The target is a putative cysteine proteinase from Entamoeba, possibly a single domain of it.

Target sequence: MFAVILLGLCANAITFDQWQSKYKFKYSPVERLRRKAIFISNFNYVKEFNKNHGFELSVEGPHAALTSEEYQALLNKQIIGNENKGIEAVNLKSNKQVPASVDWRAEGKVTPVRDQGGCSSCYSFGAVAAIESRLLISGTTRYTAQTLDLSEQQIVDCAVLAKGCNGGTLQASYNYVKSNGLMEEKDNPYTGKDGKCLYDKTKIKVSIEGLRTADISDAALTAAIAEAPVGVCIDASQISFQLYKSGVYDEPKCKKIMNHCVAAVGYGSQDGQDYYIVKNSWGSFWGMDGYILMSRNKNNQCGICTGISFPVGVKEI

Starting minibinder: EDPEDLRNRLQRFVDALAAFIQFAASDNPDDPEGFFRLAAAARREMSKLTPQELRAFLRQLLDF

All structures and changes in binding described here are computed predictions, not measurements.

## Trial 1: Glu4 and Asn8

With the starting design as the parent, arginine in place of Glu4 and aspartate in place of Asn8 lower predicted affinity. Both mutations lie on the binder's first helix. Glu4 forms a salt bridge with target Lys253, whereas arginine, though still resting against target Ile239, brings a positive charge close to that lysine. Residue 8 only grazes target Ser68 in either form, so the charge reversal is the likelier cause. The parent stays.

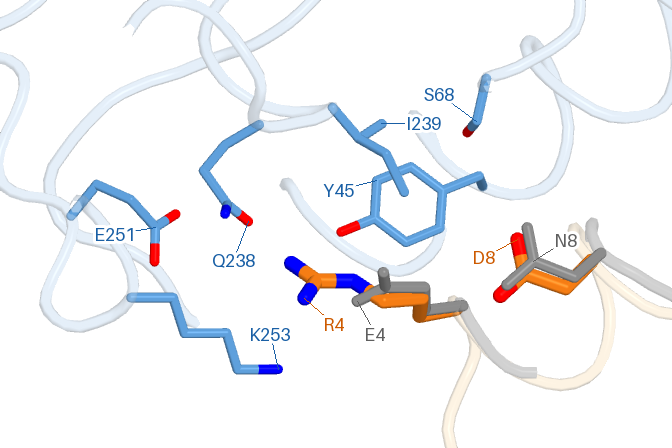
Arginine in place of Glu4 and aspartate in place of Asn8, with old side chains gray, new ones orange, and target residues, including Ser68, Ile239 and Lys253, blue. In every panel, a dashed line is a polar contact in that particular model; some don't hold up in repeat predictions, and the text doesn't count them.

## Trial 2: Leu10 and Gln11

Carrying asparagine in place of Leu10 and tyrosine in place of Gln11, the binder is predicted to bind far worse than the parent. In the parent, Leu10 lies against target Ser41, while Gln11 hydrogen-bonds to target Ser41 and Asn42. The variant cannot be placed reliably, so its contacts are unknown. A bulky ring may not fit where the amide sits, and asparagine may weaken both packing and the helix. Neither mutation is kept.

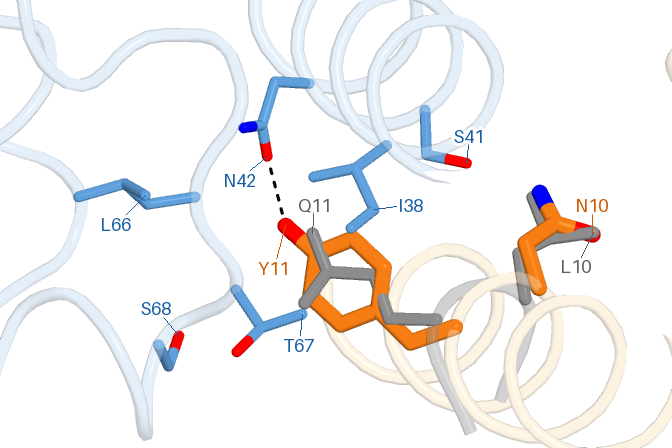
Asparagine in place of Leu10 and tyrosine in place of Gln11, with target Ser41, Asn42 and Thr67.

## Trial 3: Val14 and Leu61

Putting aspartate in place of Val14 and tyrosine in place of Leu61 seems to hurt predicted binding badly, and both are dropped. Val14, on the first helix, and Leu61, on the third, both contact target Ala37, and the leucine also meets target Leu33, Lys36 and Ile40. No trustworthy complex emerges for the variant. Burying a charge or crowding this largely nonpolar patch could each explain the loss.

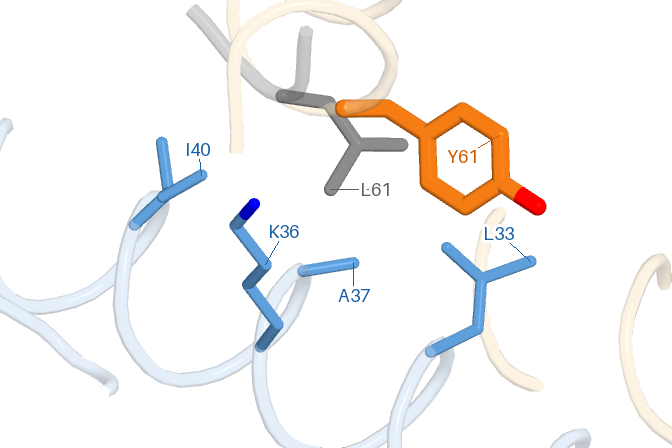
Tyrosine in place of Leu61, overlaid on the parent's pose, with target Leu33, Lys36, Ala37 and Ile40.

## Trial 4: Arg7 and Gln60

Relative to the parent, alanine in place of Arg7 and phenylalanine in place of Gln60 sharply lower predicted affinity. From the first helix, Arg7 hydrogen-bonds to target Asn42, Ser68 and Gln242 and lies against target Tyr45 and Ile239. From the third, Gln60 hydrogen-bonds to target Asn44. The variant's placement is uncertain, but neither new side chain can make these bonds, which plausibly accounts for the drop. The parent stands.

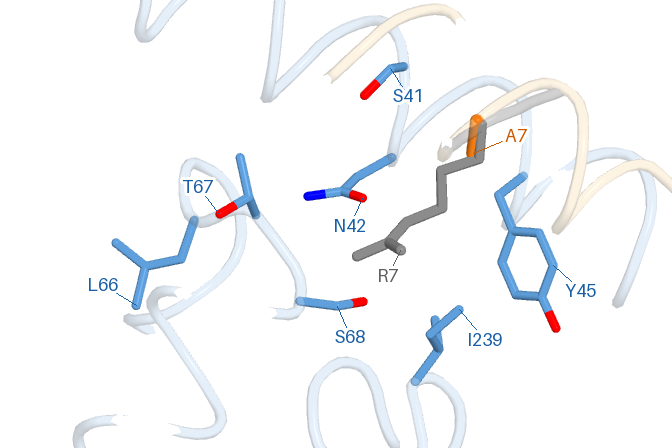
Alanine in place of Arg7, overlaid on the parent's pose, with target Asn42, Tyr45, Ser68 and Ile239.

## Trial 5: Asp15 and Ile21

With serine in place of Asp15 and glutamine in place of Ile21, the binder is expected to bind much like the parent. On the first helix, Asp15's salt bridge to target Arg34 gives way to faint contacts with target Arg34 and Thr67. Glutamine leans on target Val30 just as isoleucine does. This suggests that neither the bridge nor a hydrophobic residue 21 is essential. The mutations are not carried forward.

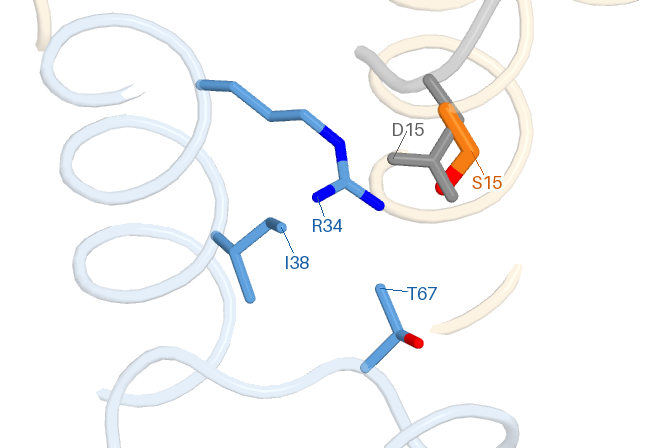
Serine in place of Asp15, with target Arg34, Ile38 and Thr67.

## Trial 6: Arg7, Gln11 and Asp15

The combination of phenylalanine in place of Arg7, aspartate in place of Gln11 and glycine in place of Asp15 appears to hurt modelled binding severely. It replaces both binder side chains that hydrogen-bond to target Asn42, and the variant has no dependable bound structure. Since position 15 tolerates serine in trial 5, suspicion falls mainly on the other two mutations, although glycine may also loosen the helix. All three are discarded.

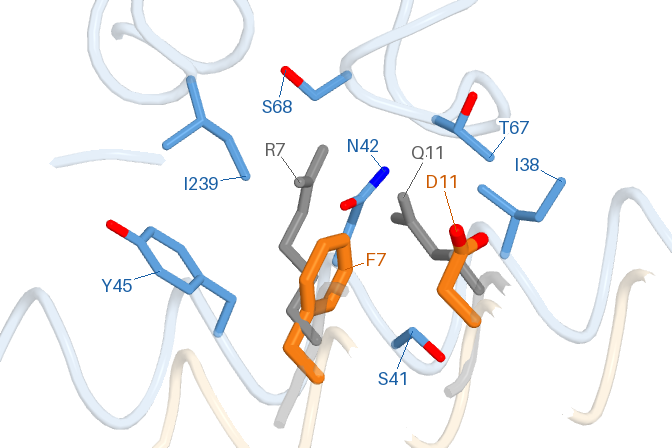
Phenylalanine in place of Arg7 and aspartate in place of Gln11, with target Ser41, Asn42, Tyr45 and Ser68.

## Trial 7: Glu4 and Asp15

Against the parent, tryptophan in place of Glu4 and tyrosine in place of Asp15 keep predicted affinity near baseline. The salt bridges to target Lys253 and Arg34 both disappear. Tryptophan retains the contact with target Ile239 and adds one with target Tyr45, while the new tyrosine merely brushes target Arg34. The indole's broad surface may compensate for the lost charge pairing. The parent is retained.

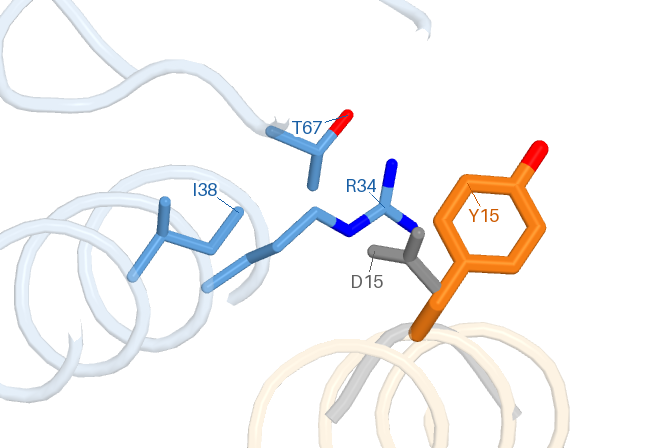
Tyrosine in place of Asp15, with target Arg34, Ile38 and Thr67.

## Trial 8: Gln60 and Phe64

Carrying leucine in place of Gln60 and isoleucine in place of Phe64, the binder is predicted to bind worse than the parent. Leucine touches target Leu6 and Ile40 but cannot hydrogen-bond to target Asn44. At the binder's tail, Phe64 sits against target Phe39, Ile40 and Phe43, whereas isoleucine finds no lasting contact. Elsewhere, binder Asp63 gains a salt bridge to target Lys36, and binder Phe57 loses touch with target Ser41. Either mutation could be responsible on this evidence, and the pair is dropped.

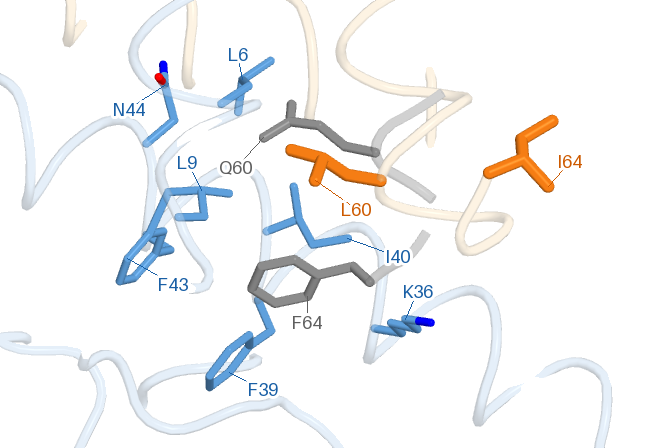
Leucine in place of Gln60 and isoleucine in place of Phe64, with target Leu6, Phe39, Ile40, Phe43 and Asn44.

## Trial 9: Asp15 and Phe64

Introducing asparagine in place of Asp15 and isoleucine in place of Phe64 seems to help predicted binding, and this variant becomes the parent. Asn15 holds target Arg34 through a hydrogen bond instead of a salt bridge. Ile64 again gives up the aromatic contacts, and binder Asp63 again pairs with target Lys36, perhaps because the tail can settle differently.

Neither mutation is tested alone, so the gain belongs to the pair. Because Ile64 also appears in trial 8, however, Leu60 now looks the likelier source of that loss.

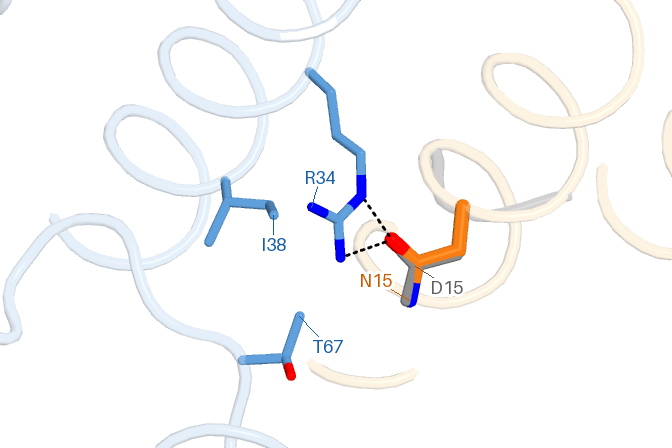
Asparagine in place of Asp15, with target Arg34, Ile38 and Thr67.

## Trial 10: Gln22, Gly34 and Asp63

With the new parent as the baseline, glutamate in place of Gln22, glutamate in place of Gly34 and asparagine in place of Asp63 lower computed affinity. Binder Glu22 makes fuller contact with target Val30 than glutamine does, and binder residue 34, on the second helix, has no stable contact either way. Neutral Asn63 loses the salt bridge and scarcely reaches target Lys36, which is the most plausible cause. None of the three is kept.

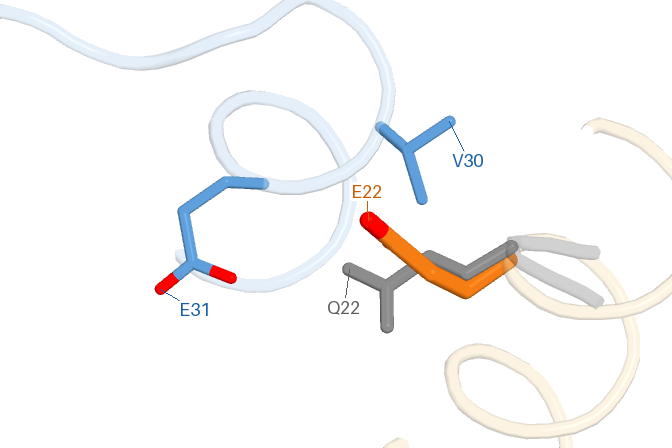
Glutamate in place of Gln22, with target Val30 and Glu31.

## Trial 11: Gln11, Val14 and Phe57

With asparagine in place of Gln11, alanine in place of Val14 and tyrosine in place of Phe57, the binder is predicted to bind better than the parent. Tyr57, on the third helix, preserves the ring's packing against target Ala37, Ile40 and Ser41 and adds a hydrogen bond to the backbone of that alanine. Asn11 keeps the hydrogen bond to target Ser41, loses the one to target Asn42 and picks up target Ile38. Ala14 only skims target Arg34 and Ala37, while binder Arg7 gains contact with target Ser41.

The added backbone bond is an attractive explanation, but the smaller side chains may also let the helices seat better. All three mutations pass into the parent.

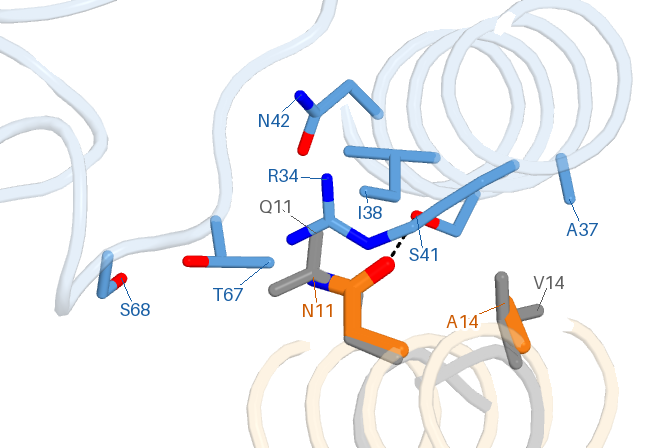
Asparagine in place of Gln11 and alanine in place of Val14, with target Arg34, Ala37, Ile38 and Ser41.

## Trial 12: Asp5 and Leu61

Using serine in place of Asp5 and valine in place of Leu61 seems to hurt predicted binding, so the parent stays. Residue 5 makes no persistent contact in either form. Val61 keeps the backbone hydrogen bond with target Lys36 but no longer packs against that residue or target Leu33, suggesting that it is too short. Farther away, binder Pro3 loses target Tyr45 and Glu48, and binder Glu4 loses target Ile239, which could reflect either mutation.

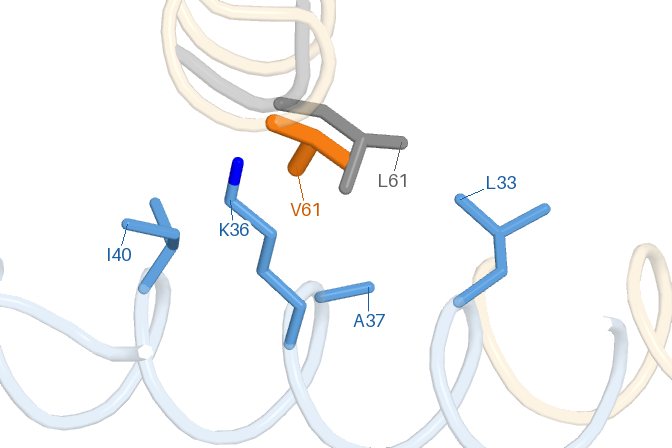
Valine in place of Leu61, with target Leu33, Lys36, Ala37 and Ile40.

## Trial 13: Asn11 and Tyr57

Compared with the parent, arginine in place of Asn11 and arginine in place of Tyr57 greatly lower predicted affinity. The replaced residues hydrogen-bond to target Ser41 and the backbone of target Ala37, respectively, and the variant finds no convincing bound arrangement. Long, positive side chains probably fit poorly against a target helix that already carries Arg34 and Lys36. Both are rejected.

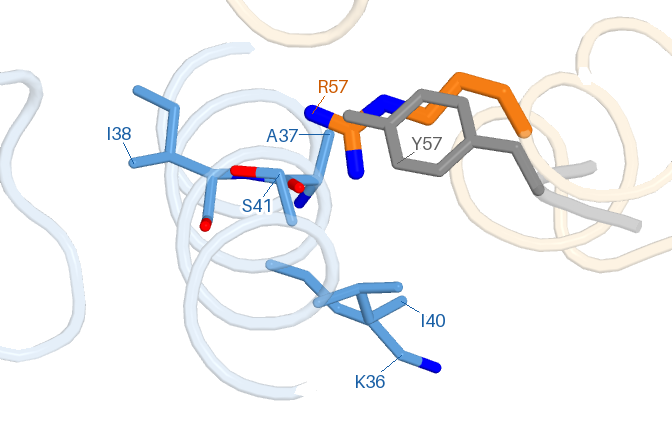
Arginine in place of Tyr57, overlaid on the parent's pose, with target Lys36, Ala37, Ile40 and Ser41.

## Trial 14: Asp27 and Glu53

Carrying proline in place of Asp27 and glutamine in place of Glu53, the binder is expected to bind better than the parent, and both mutations are kept. Neither residue 27, in a loop, nor residue 53, on the third helix, holds a contact with the target before or after, so contacts do not explain the gain. A stiffer loop or reduced negative charge might contribute.

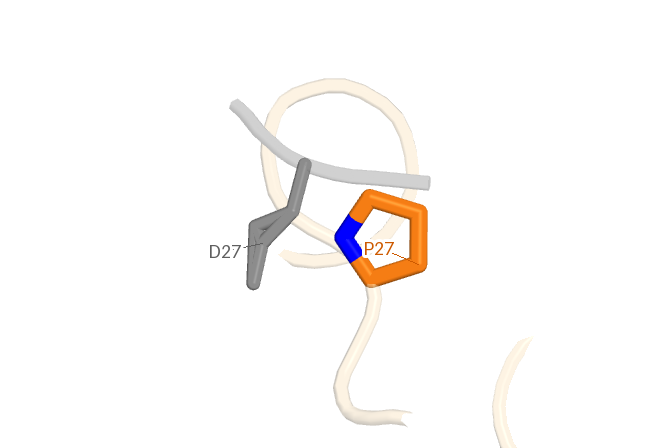
Proline in place of Asp27, with the previous binder overlaid on the new pose and no target residue near enough to draw.

## What the predictions favor

The best design is that of trial 14, which is predicted to bind far better than the start, with a confidently modelled interface. It carries Asn11, Ala14, Asn15, Pro27, Gln53, Tyr57 and Ile64.

Final sequence: EDPEDLRNRLNRFANALAAFIQFAASPNPDDPEGFFRLAAAARREMSKLTPQQLRAYLRQLLDI

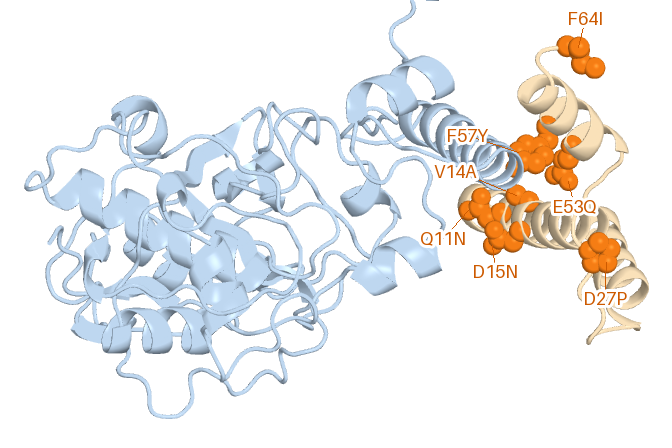
The final complex, with the target pale blue, the binder pale orange and side chains that differ from the start as orange spheres.

The predictions favor a binder whose first and third helices grip the target helix running from Val30 to Glu48. On the first helix, they favor arginine at 7 to reach target Asn42, Ser68 and Gln242, leucine at 10, an amide at 11 for target Ser41, and a small nonpolar residue at 14. On the third, they favor tyrosine at 57 for packing and a backbone hydrogen bond, glutamine at 60 for target Asn44, and leucine at 61 to span target Leu33 to Ile40. An acidic residue at 63 complements target Lys36. Binder positions 15, 21 and 64 appear more tolerant.

Because mutations come in groups, these individual preferences are inferences. The predictions argue against a positive charge facing target Lys253, charged or bulky residues at binder position 11, charges at 14 or 57, a shorter or bulkier side chain at 61, and the loss of Arg7's hydrogen bonds.